Varying a minibinder against an IS110 family transposase

A proline, its ring offering a small nonpolar surface, is the most distinctive residue at this site on an IS110 family transposase from Bacteroidota. It lies in a mostly helical patch that also takes in the end of the chain. Every structure and binding effect described here is computed, not measured.

The target sequence, possibly one domain of the protein, is: MINWLKEIDLSLSLRLTLNGLLEDYERLAEKKKCITKQITELSRTSRYEQDVKLLRSVPGIGLVIAMAFLTELENMNRFKTFDQLCSFIGFVPSTKSSGEKESVGEITSRAQVILRPLLIEASWIAVQKDPALACRYAELCHKGLMPNKAIIRIAKKLLRRIRFVLKNKELYKLEVV

The starting binder, 63 residues long, is: DRERLRRRAAALLRQTRRTKDPRQKVRLYRQLLFVQARAGEYEAMSRVAREYARFLAEVRRAQ

The two are predicted to dock like this:
């Protein structure tokens, strides 16, 4: 893709703009490669390696997502309930709030900015790999829930699995449907 | 479009059921579930997901 973009016949003005965007793309790609190496090295340290193994046993959870969770949560035991973990990540409990204005603008933490999108991404992968999650997703969508809302419900199930493996120090086993 | 996705899902289902190699069969199940979700075939997706779960249980017992 990028090489043919360098060769497309464009006006001088468009060529200068495209070249700037291509340079930015290549710079960001190199930075991503460097950061990925750093994450890999950190994941192999004694502090993280066992928990990374536990988290990566959960379908949909790869190295980047595992390390993001471990670095942002620090200690899973700080969350006495699953609902507390949900609130920390930015997944509102199913119970309706009495105040309409207390929702989104009050909970903007680094964990919400980083972990919520990664967990949603992991959930799309998990639905393909885990038959129990596939069944649940299909049931929600069959009942009329939009895919983008159904996947939030799956993300909460995935988060519960993450909490389980970290608290119990047990590799994840696929649920029976 | 949805008709093309439905035809692709039908072809994947036939291929998955013919396939004997467990690793290839797992890959095909995953592709099938993905295509069924895109096609909006949610009842079929549920049936396939249960079939896939049974297959994984069989593979686990054979080990």
């Amino acid at each position: 893709m990028i090489n043919w973009l360098k060769e497309i016949d464009l006006s001088l003005s468009l060529r200068l703009t495209l070249n700037g965007l291509l340079e930015d793309y290549e710079r960001l790609a190199e930075k991503k490669k460097c950061i990925t190496k750093q994450i890999t090295e950190l994941s192999r340290t004694s502090r993280y390696e066992q928990d990374v193994k536990l988290l990566r046993s959960v379908p949909g959870i790869g190295l980047v997502i595992a390390m993001a969770f471990l670095t942002e949560l620090e200690n899973m035991n700080r969350f006495k309930t699953f609902d507390q973990l949900c609130s920390f990540i930015g997944f509102v409990p199913s119970t309706k709030s009495s105040g309409e204005k207390e929702s989104v603008g009050e909970i903007t933490s680094r964990a919400q900015v980083i972990l919520r999108p990664l967990l949603i991404e992991a959930s799309w992968i998990a639905v393909q790999k885990d038959p129990a999650l596939a069944c649940r997703y299909a049931e929600l969508c069959h009942k009329g829930l939009m895919p983008n809302k159904a996947i939030i419900r799956i993300a909460k199930k995935l988060l519960r699995r993450i909490r389980f493996v970290l608290k119990n120090k047990e590799l994840y086993k696929l649920e029976v449907v | 479009d949805r008709e093309r996705l439905r035809r692709r899902a039908a072809a994947l289902l036939r291929q998955t059921r013919r396939t004997k190699d467990p690793r290839q069969k797992v890959r095909l199940y995953r592709q099938l579930l993905f295509v069924q979700a895109r096609a909006g075939e949610y009842e079929a997706m549920s049936r396939v997901a249960r079939e896939y779960a049974r297959f994984l249980a069989e593979v686990r017992r054979a080990q």

The binder's helix 2 rests Arg30, Leu33 and Phe34 against the target's Lys129, Ala134 and Gln128, respectively. Its helix 3 runs from the target's His142, past Ala138, to that proline, Pro131, and the terminal Val177. Each variant is compared with the reference, the best design so far, which is initially this starting binder.

Together, F34H, M45Y and A53Y are predicted to make the binder bind far worse. In the reference, Phe34 lies against the target's Gln128, Met45 against Ala134, Tyr137 and Ala138, and Ala53 against Pro131 and Val177. The variant has no reliable pose, so its contacts are unknown. The tyrosines may crowd the interface, but no single substitution can be blamed.

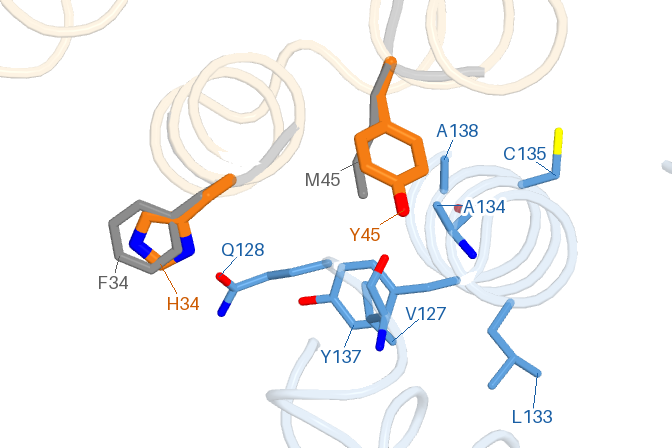
M45Y and F34H are overlaid on the reference pose near the target's Gln128, Ala134 and Tyr137, with old side chains gray, new ones orange and target residues blue. Dashes in these pictures mark polar contacts in a single prediction; the text follows the consensus of the predictions, so the two can differ.

According to the prediction, the E43H and M45D variant binds far worse than the reference. Glu43 had leaned on the target's His142, and the variant cannot be placed with confidence. Aspartate at 45 would put a short, charged group where methionine covers a largely nonpolar surface, a plausible cost.

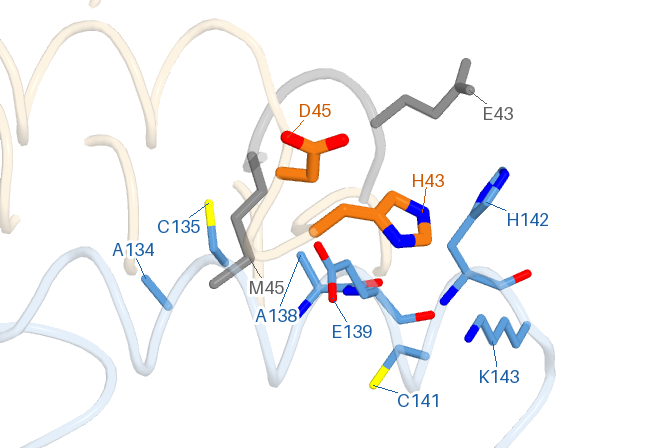
M45D and E43H are overlaid on the reference pose near the target's Ala134, Ala138 and His142.

Introduced alone, L33M is a large predicted setback. Leu33 sits against the target's Ala134, whereas the methionine variant finds no dependable pose. Both side chains are hydrophobic, which suggests that leucine's compact, branched shape matters here.

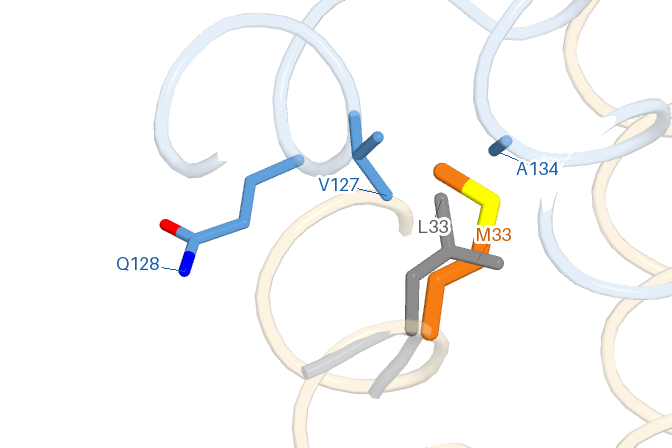
L33M is shown with the target's Val127, Gln128 and Ala134.

Combining Y42F and M45D makes the modelled binding much weaker, with no settled pose. Tyr42 had covered the target's Ala138, Cys141 and His142, and phenylalanine keeps its ring while dropping the hydroxyl. The recurrence of M45D casts suspicion on the aspartate without clearing Y42F.

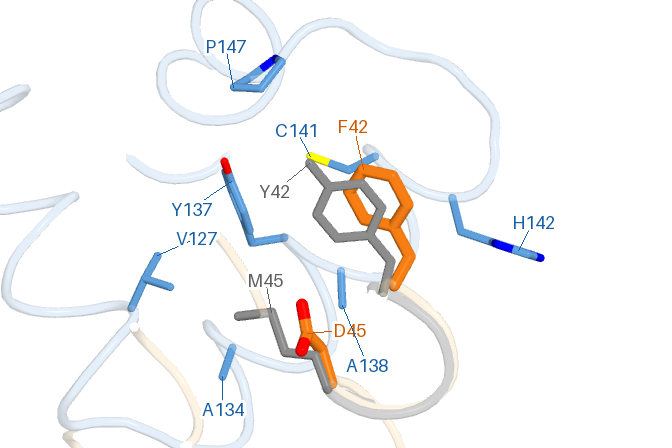
Y42F and M45D are overlaid on the reference pose near the target's Tyr137, Ala138 and His142.

The R30K and S46D variant is predicted to bind far worse than the reference, and its placement is uncertain. Lysine would keep the positive charge that Arg30 holds near the target's Lys129. Ser46 only grazes the target's Cys135, Ala138 and Glu139, and an aspartate there might be repelled by the glutamate.

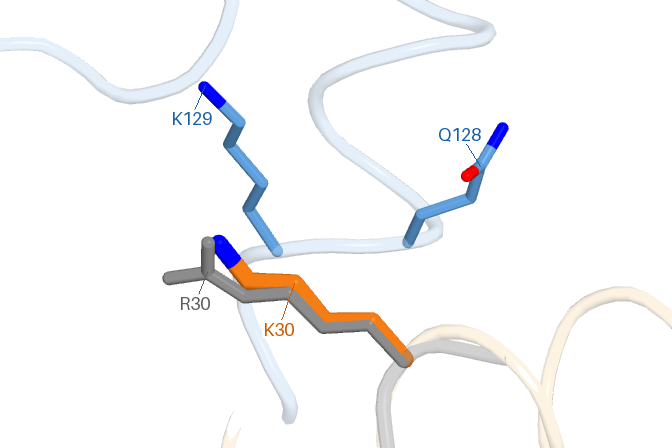
R30K is overlaid on the reference pose beside the target's Gln128 and Lys129.

Introduced together, E3S and M45Y are a major setback for computed binding, leaving no trustworthy pose. Glu3, in helix 1, has no lasting contact with the target, so the likelier cause is at 45. A rigid tyrosine ring may not fit where methionine bends against the target's Ala134, Tyr137 and Ala138.

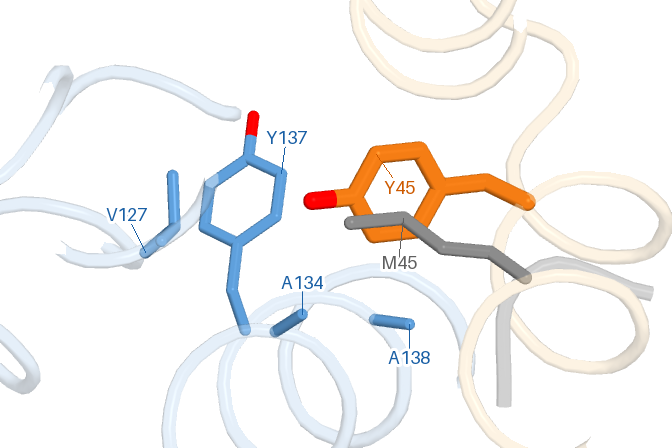
M45Y is shown with the target's Ala134, Tyr137 and Ala138.

Y42V, S46V and Y52V are expected to make the binder bind far worse, and no clear pose emerges. The variant gives up the ring at 42, by the target's His142, and the one at 52, on Pro131. Valine also branches close to the backbone and suits helices poorly, so helix 3 itself may suffer.

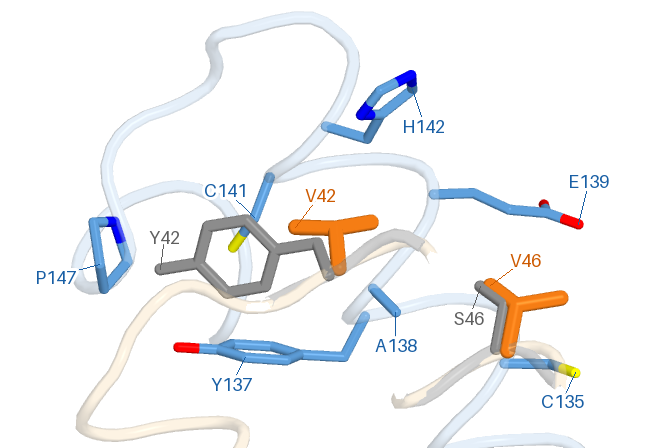
Y42V and S46V are overlaid on the reference pose near the target's Ala138, Glu139 and His142.

In the prediction, the F34S, Y42V and A49Y variant binds far worse than the reference, again without a credible pose. It removes the rings that met the target's Gln128 and His142. It also puts a large ring in place of Ala49, which nestles against the target's Pro131, Ala134 and Cys135, probably with little room to spare.

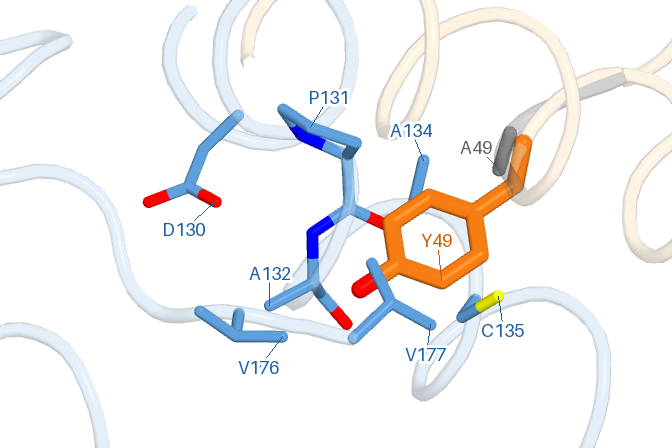
A49Y is overlaid on the reference pose near the target's Pro131, Ala134 and Cys135.

As a set, A37I, Y42W and R60V are a predicted setback. Trp42 keeps the target's Cys141 and His142 and reaches Tyr137 and Pro147, but leaves Ala138. Ile37 brushes more of the target than Ala37 did without packing firmly, and position 60 stays out of contact. The binder's Arg50 gains a salt bridge to the target's Glu139. These contacts do not readily explain the decline.

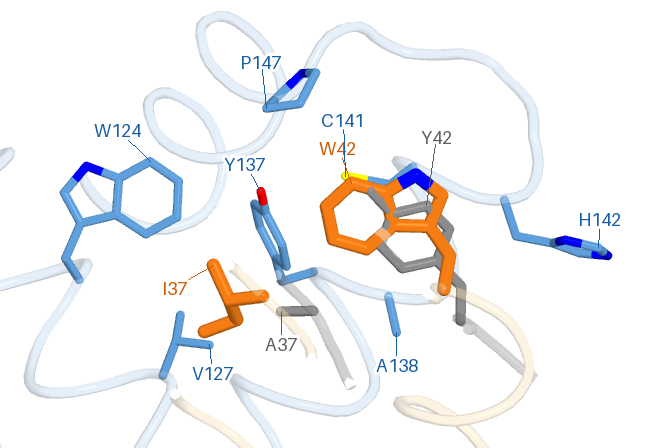
Y42W and A37I are shown with the target's Trp124, Tyr137, His142 and Pro147.

F34N with A53T makes the modelled binding worse. Asn34 still rests on the target's Gln128 and adds a hydrogen bond to it. Thr53 touches the target's Val176 and Val177 but loses Pro131. Elsewhere, the binder's Arg50 leaves Val177, and its Arg30 no longer holds its charge near Lys129. Losing the ring at 34 or the proline contact at 53 may outweigh the new bond.

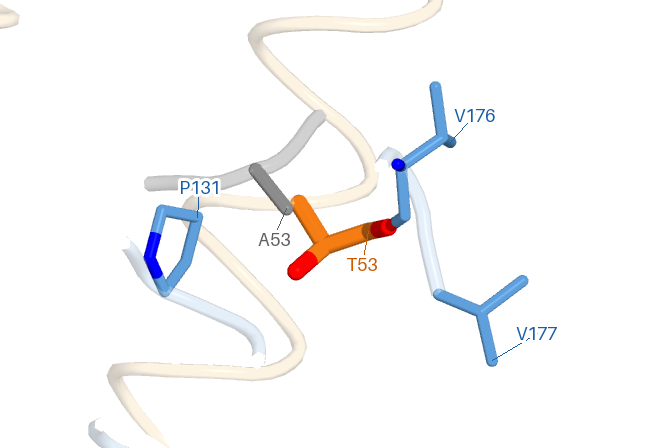
A53T is shown with the target's Pro131, Val176 and Val177.

According to the prediction, the S46Y, A53L and R60V variant binds far worse than the reference and cannot be positioned reliably. Arg60 has no steady partner on the target, which points toward the two enlarged side chains. Tyrosine may be too bulky beside the target's Ala138, or leucine too large between Pro131 and Val177.

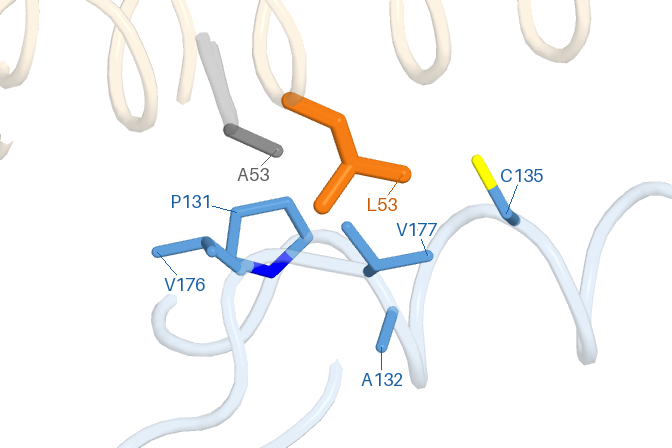
A53L is shown with the target's Pro131, Cys135 and Val177.

Introduced together, E41Q and A53S are a predicted improvement. Ser53 keeps alanine's contacts with the target's Pro131 and Val177 and adds a hydrogen bond to the Val177 backbone. Serine seems small enough to supply a hydroxyl without giving up the proline, as the threonine did. The binder's Arg50 also forms a salt bridge with the target's Glu139. Loop position 41 stays out of contact but loses a charge, so it may share the credit. Both substitutions pass into the new reference.

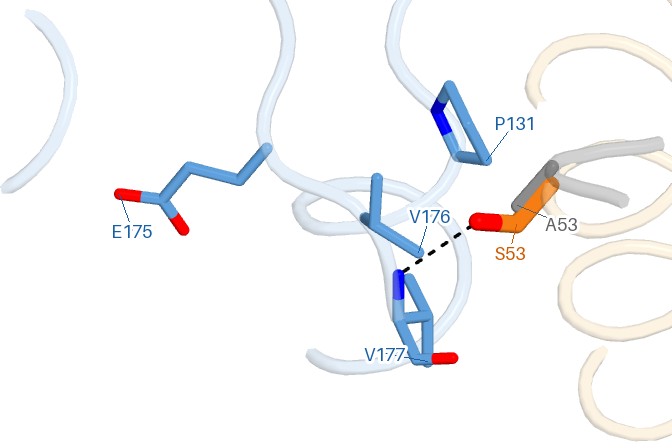
A53S is shown with the target's Pro131, Val176 and Val177.

E43Q is predicted to make the binder bind better. Gln43 lies against the target's His142 as Glu43 did, and now hydrogen bonds to it. The amide can donate or accept a hydrogen bond, and it removes a negative charge from the part of the helix facing the target's Glu139. Either might explain the gain, which belongs to this substitution alone. It joins the reference.

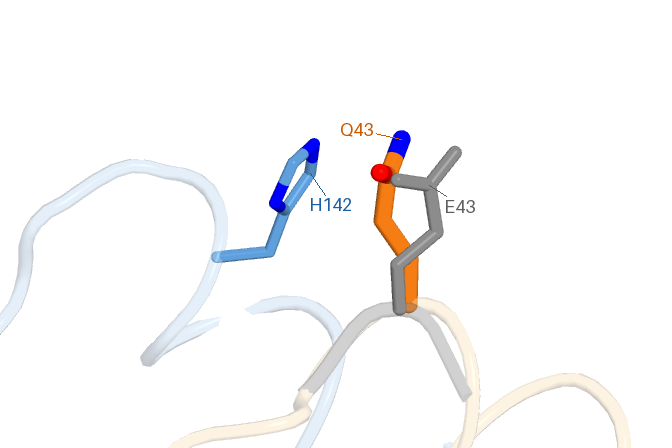
E43Q is shown with the target's His142.

The Y42T, A49L and L56V variant is computed to bind far worse than the reference, with no convincing pose. Threonine cannot span the surface Tyr42 covered, leucine may crowd the target's Ala134 and Cys135, and valine has less reach toward Pro131 than Leu56. Any of these could be responsible.

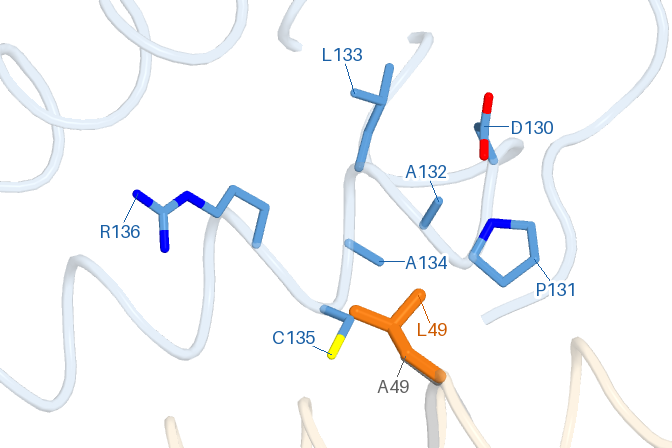
A49L is overlaid on the reference pose near the target's Pro131, Ala134 and Cys135.

Placed in the reference, A49T and L56R are a large setback for predicted binding, and the pose is unresolved. Both original residues touch the target's Pro131. A proline ring offers no partner for a hydroxyl or a charge, so the new side chains may suit it poorly, and even threonine may be too big at 49.

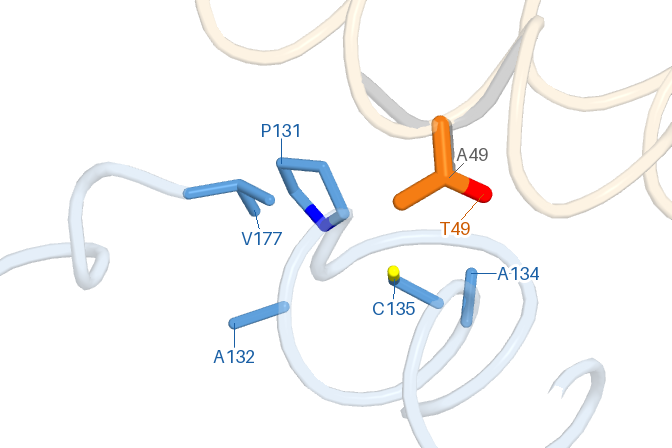
A49T is overlaid on the reference pose near the target's Pro131, Ala134 and Cys135.

T16I, M45Y and S46F make the expected binding far worse, with no firm placement. Thr16, in helix 1, makes no steady target contact. The other two put neighboring rings against the target helix around Ala138. Because M45Y has accompanied large losses before, this says little about phenylalanine at 46.

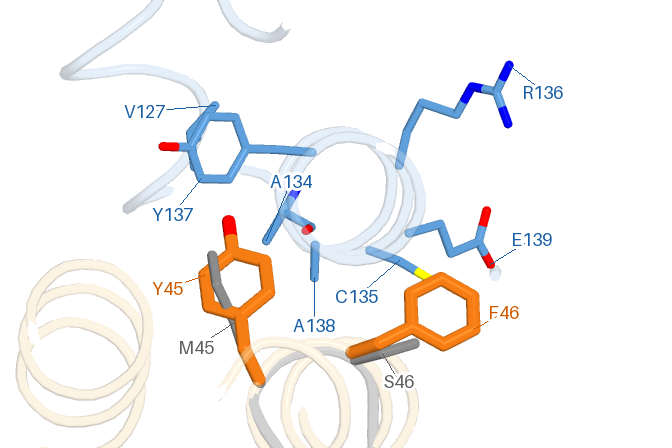
M45Y and S46F are overlaid on the reference pose near the target's Ala134, Tyr137, Ala138 and Glu139.

According to the prediction, the Q36L, S46L and Y52F variant binds better than the reference. Leu46 packs against the target's Cys135, Ala138 and Glu139, which serine only skimmed. Phe52 keeps a ring on Pro131, and position 36 remains out of contact. Meanwhile the binder's Ala49 loses Pro131 and its Arg50 loses Val177. Leucine, nonpolar and well suited to helices, plausibly fills a gap at 46, though its effect is not isolated. All three substitutions enter the reference.

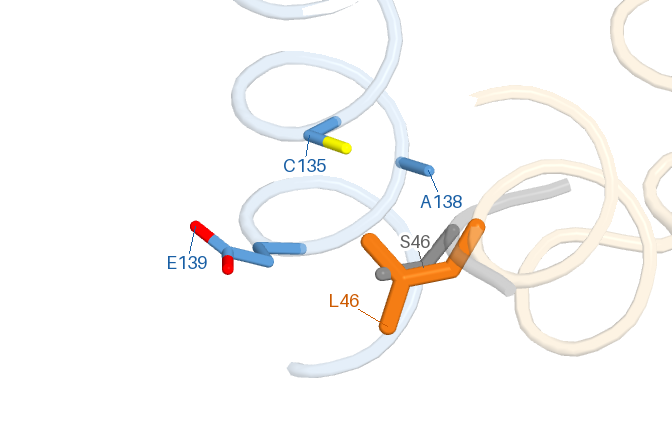
S46L is shown with the target's Cys135, Ala138 and Glu139.

Introduced into this binder, L33Q is a severe predicted setback. Leu33 now rests on the target's Gln128 as well as Ala134, and the glutamine variant has no dependable pose. Like methionine, glutamine is longer and lacks leucine's nonpolar fork, again suggesting a need for that shape.

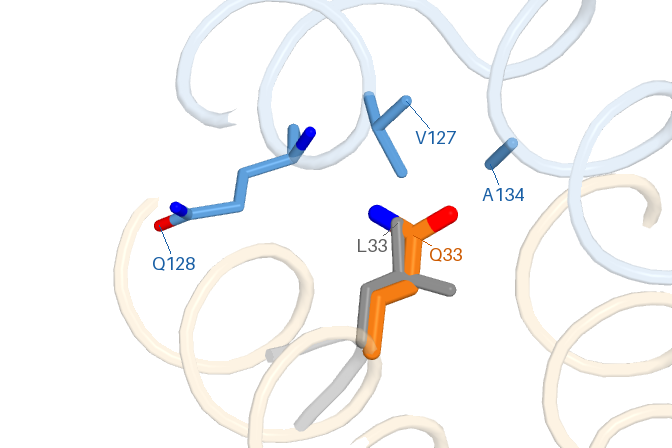
L33Q is overlaid on the reference pose near the target's Val127, Gln128 and Ala134.

The best design carries Q36L, E41Q, E43Q, S46L, Y52F and A53S. It is predicted to bind far better than the starting binder, with a confidently modelled interface. The Ser53 hydrogen bond persists, but Gln43 now simply packs on the target's His142, and the Arg50 salt bridge is no longer seen.

Its sequence is: DRERLRRRAAALLRQTRRTKDPRQKVRLYRQLLFVLARAGQYQAMLRVAREFSRFLAEVRRAQ

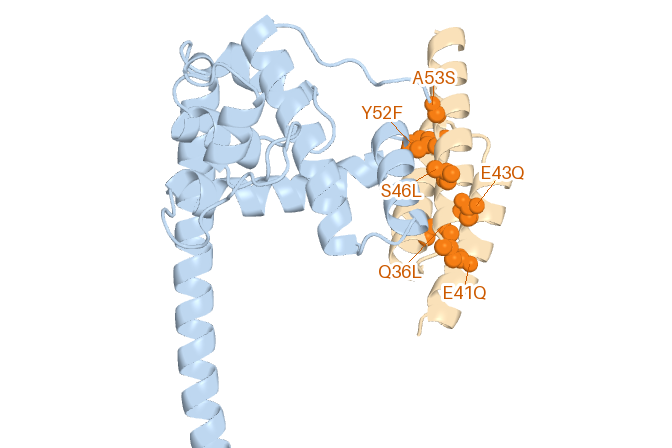
The final complex shows the target in pale blue and the binder in pale orange, with side chains that differ from the start as orange spheres.

For this target, the predictions favor closely fitted, mostly nonpolar side chains. On binder helix 2, they favor leucine at 33 against the target's Gln128 and Ala134, with Arg30 and Phe34 retained beside it. On helix 3, they favor Tyr42, Met45 and Leu46 around the target's Ala138, and Phe52 and Leu56 on Pro131. Polar groups suit the ends of that strip: a neutral glutamine at 43 by the target's His142, and a small serine at 53 that reaches the Val177 backbone.

The predictions argue most directly against methionine or glutamine at binder position 33. With less certainty, since these changes came in combinations, they disfavor replacing Tyr42, putting tyrosine or aspartate at 45, placing a ring or a negative charge at 46, and going beyond alanine at 49 or serine at 53 in size.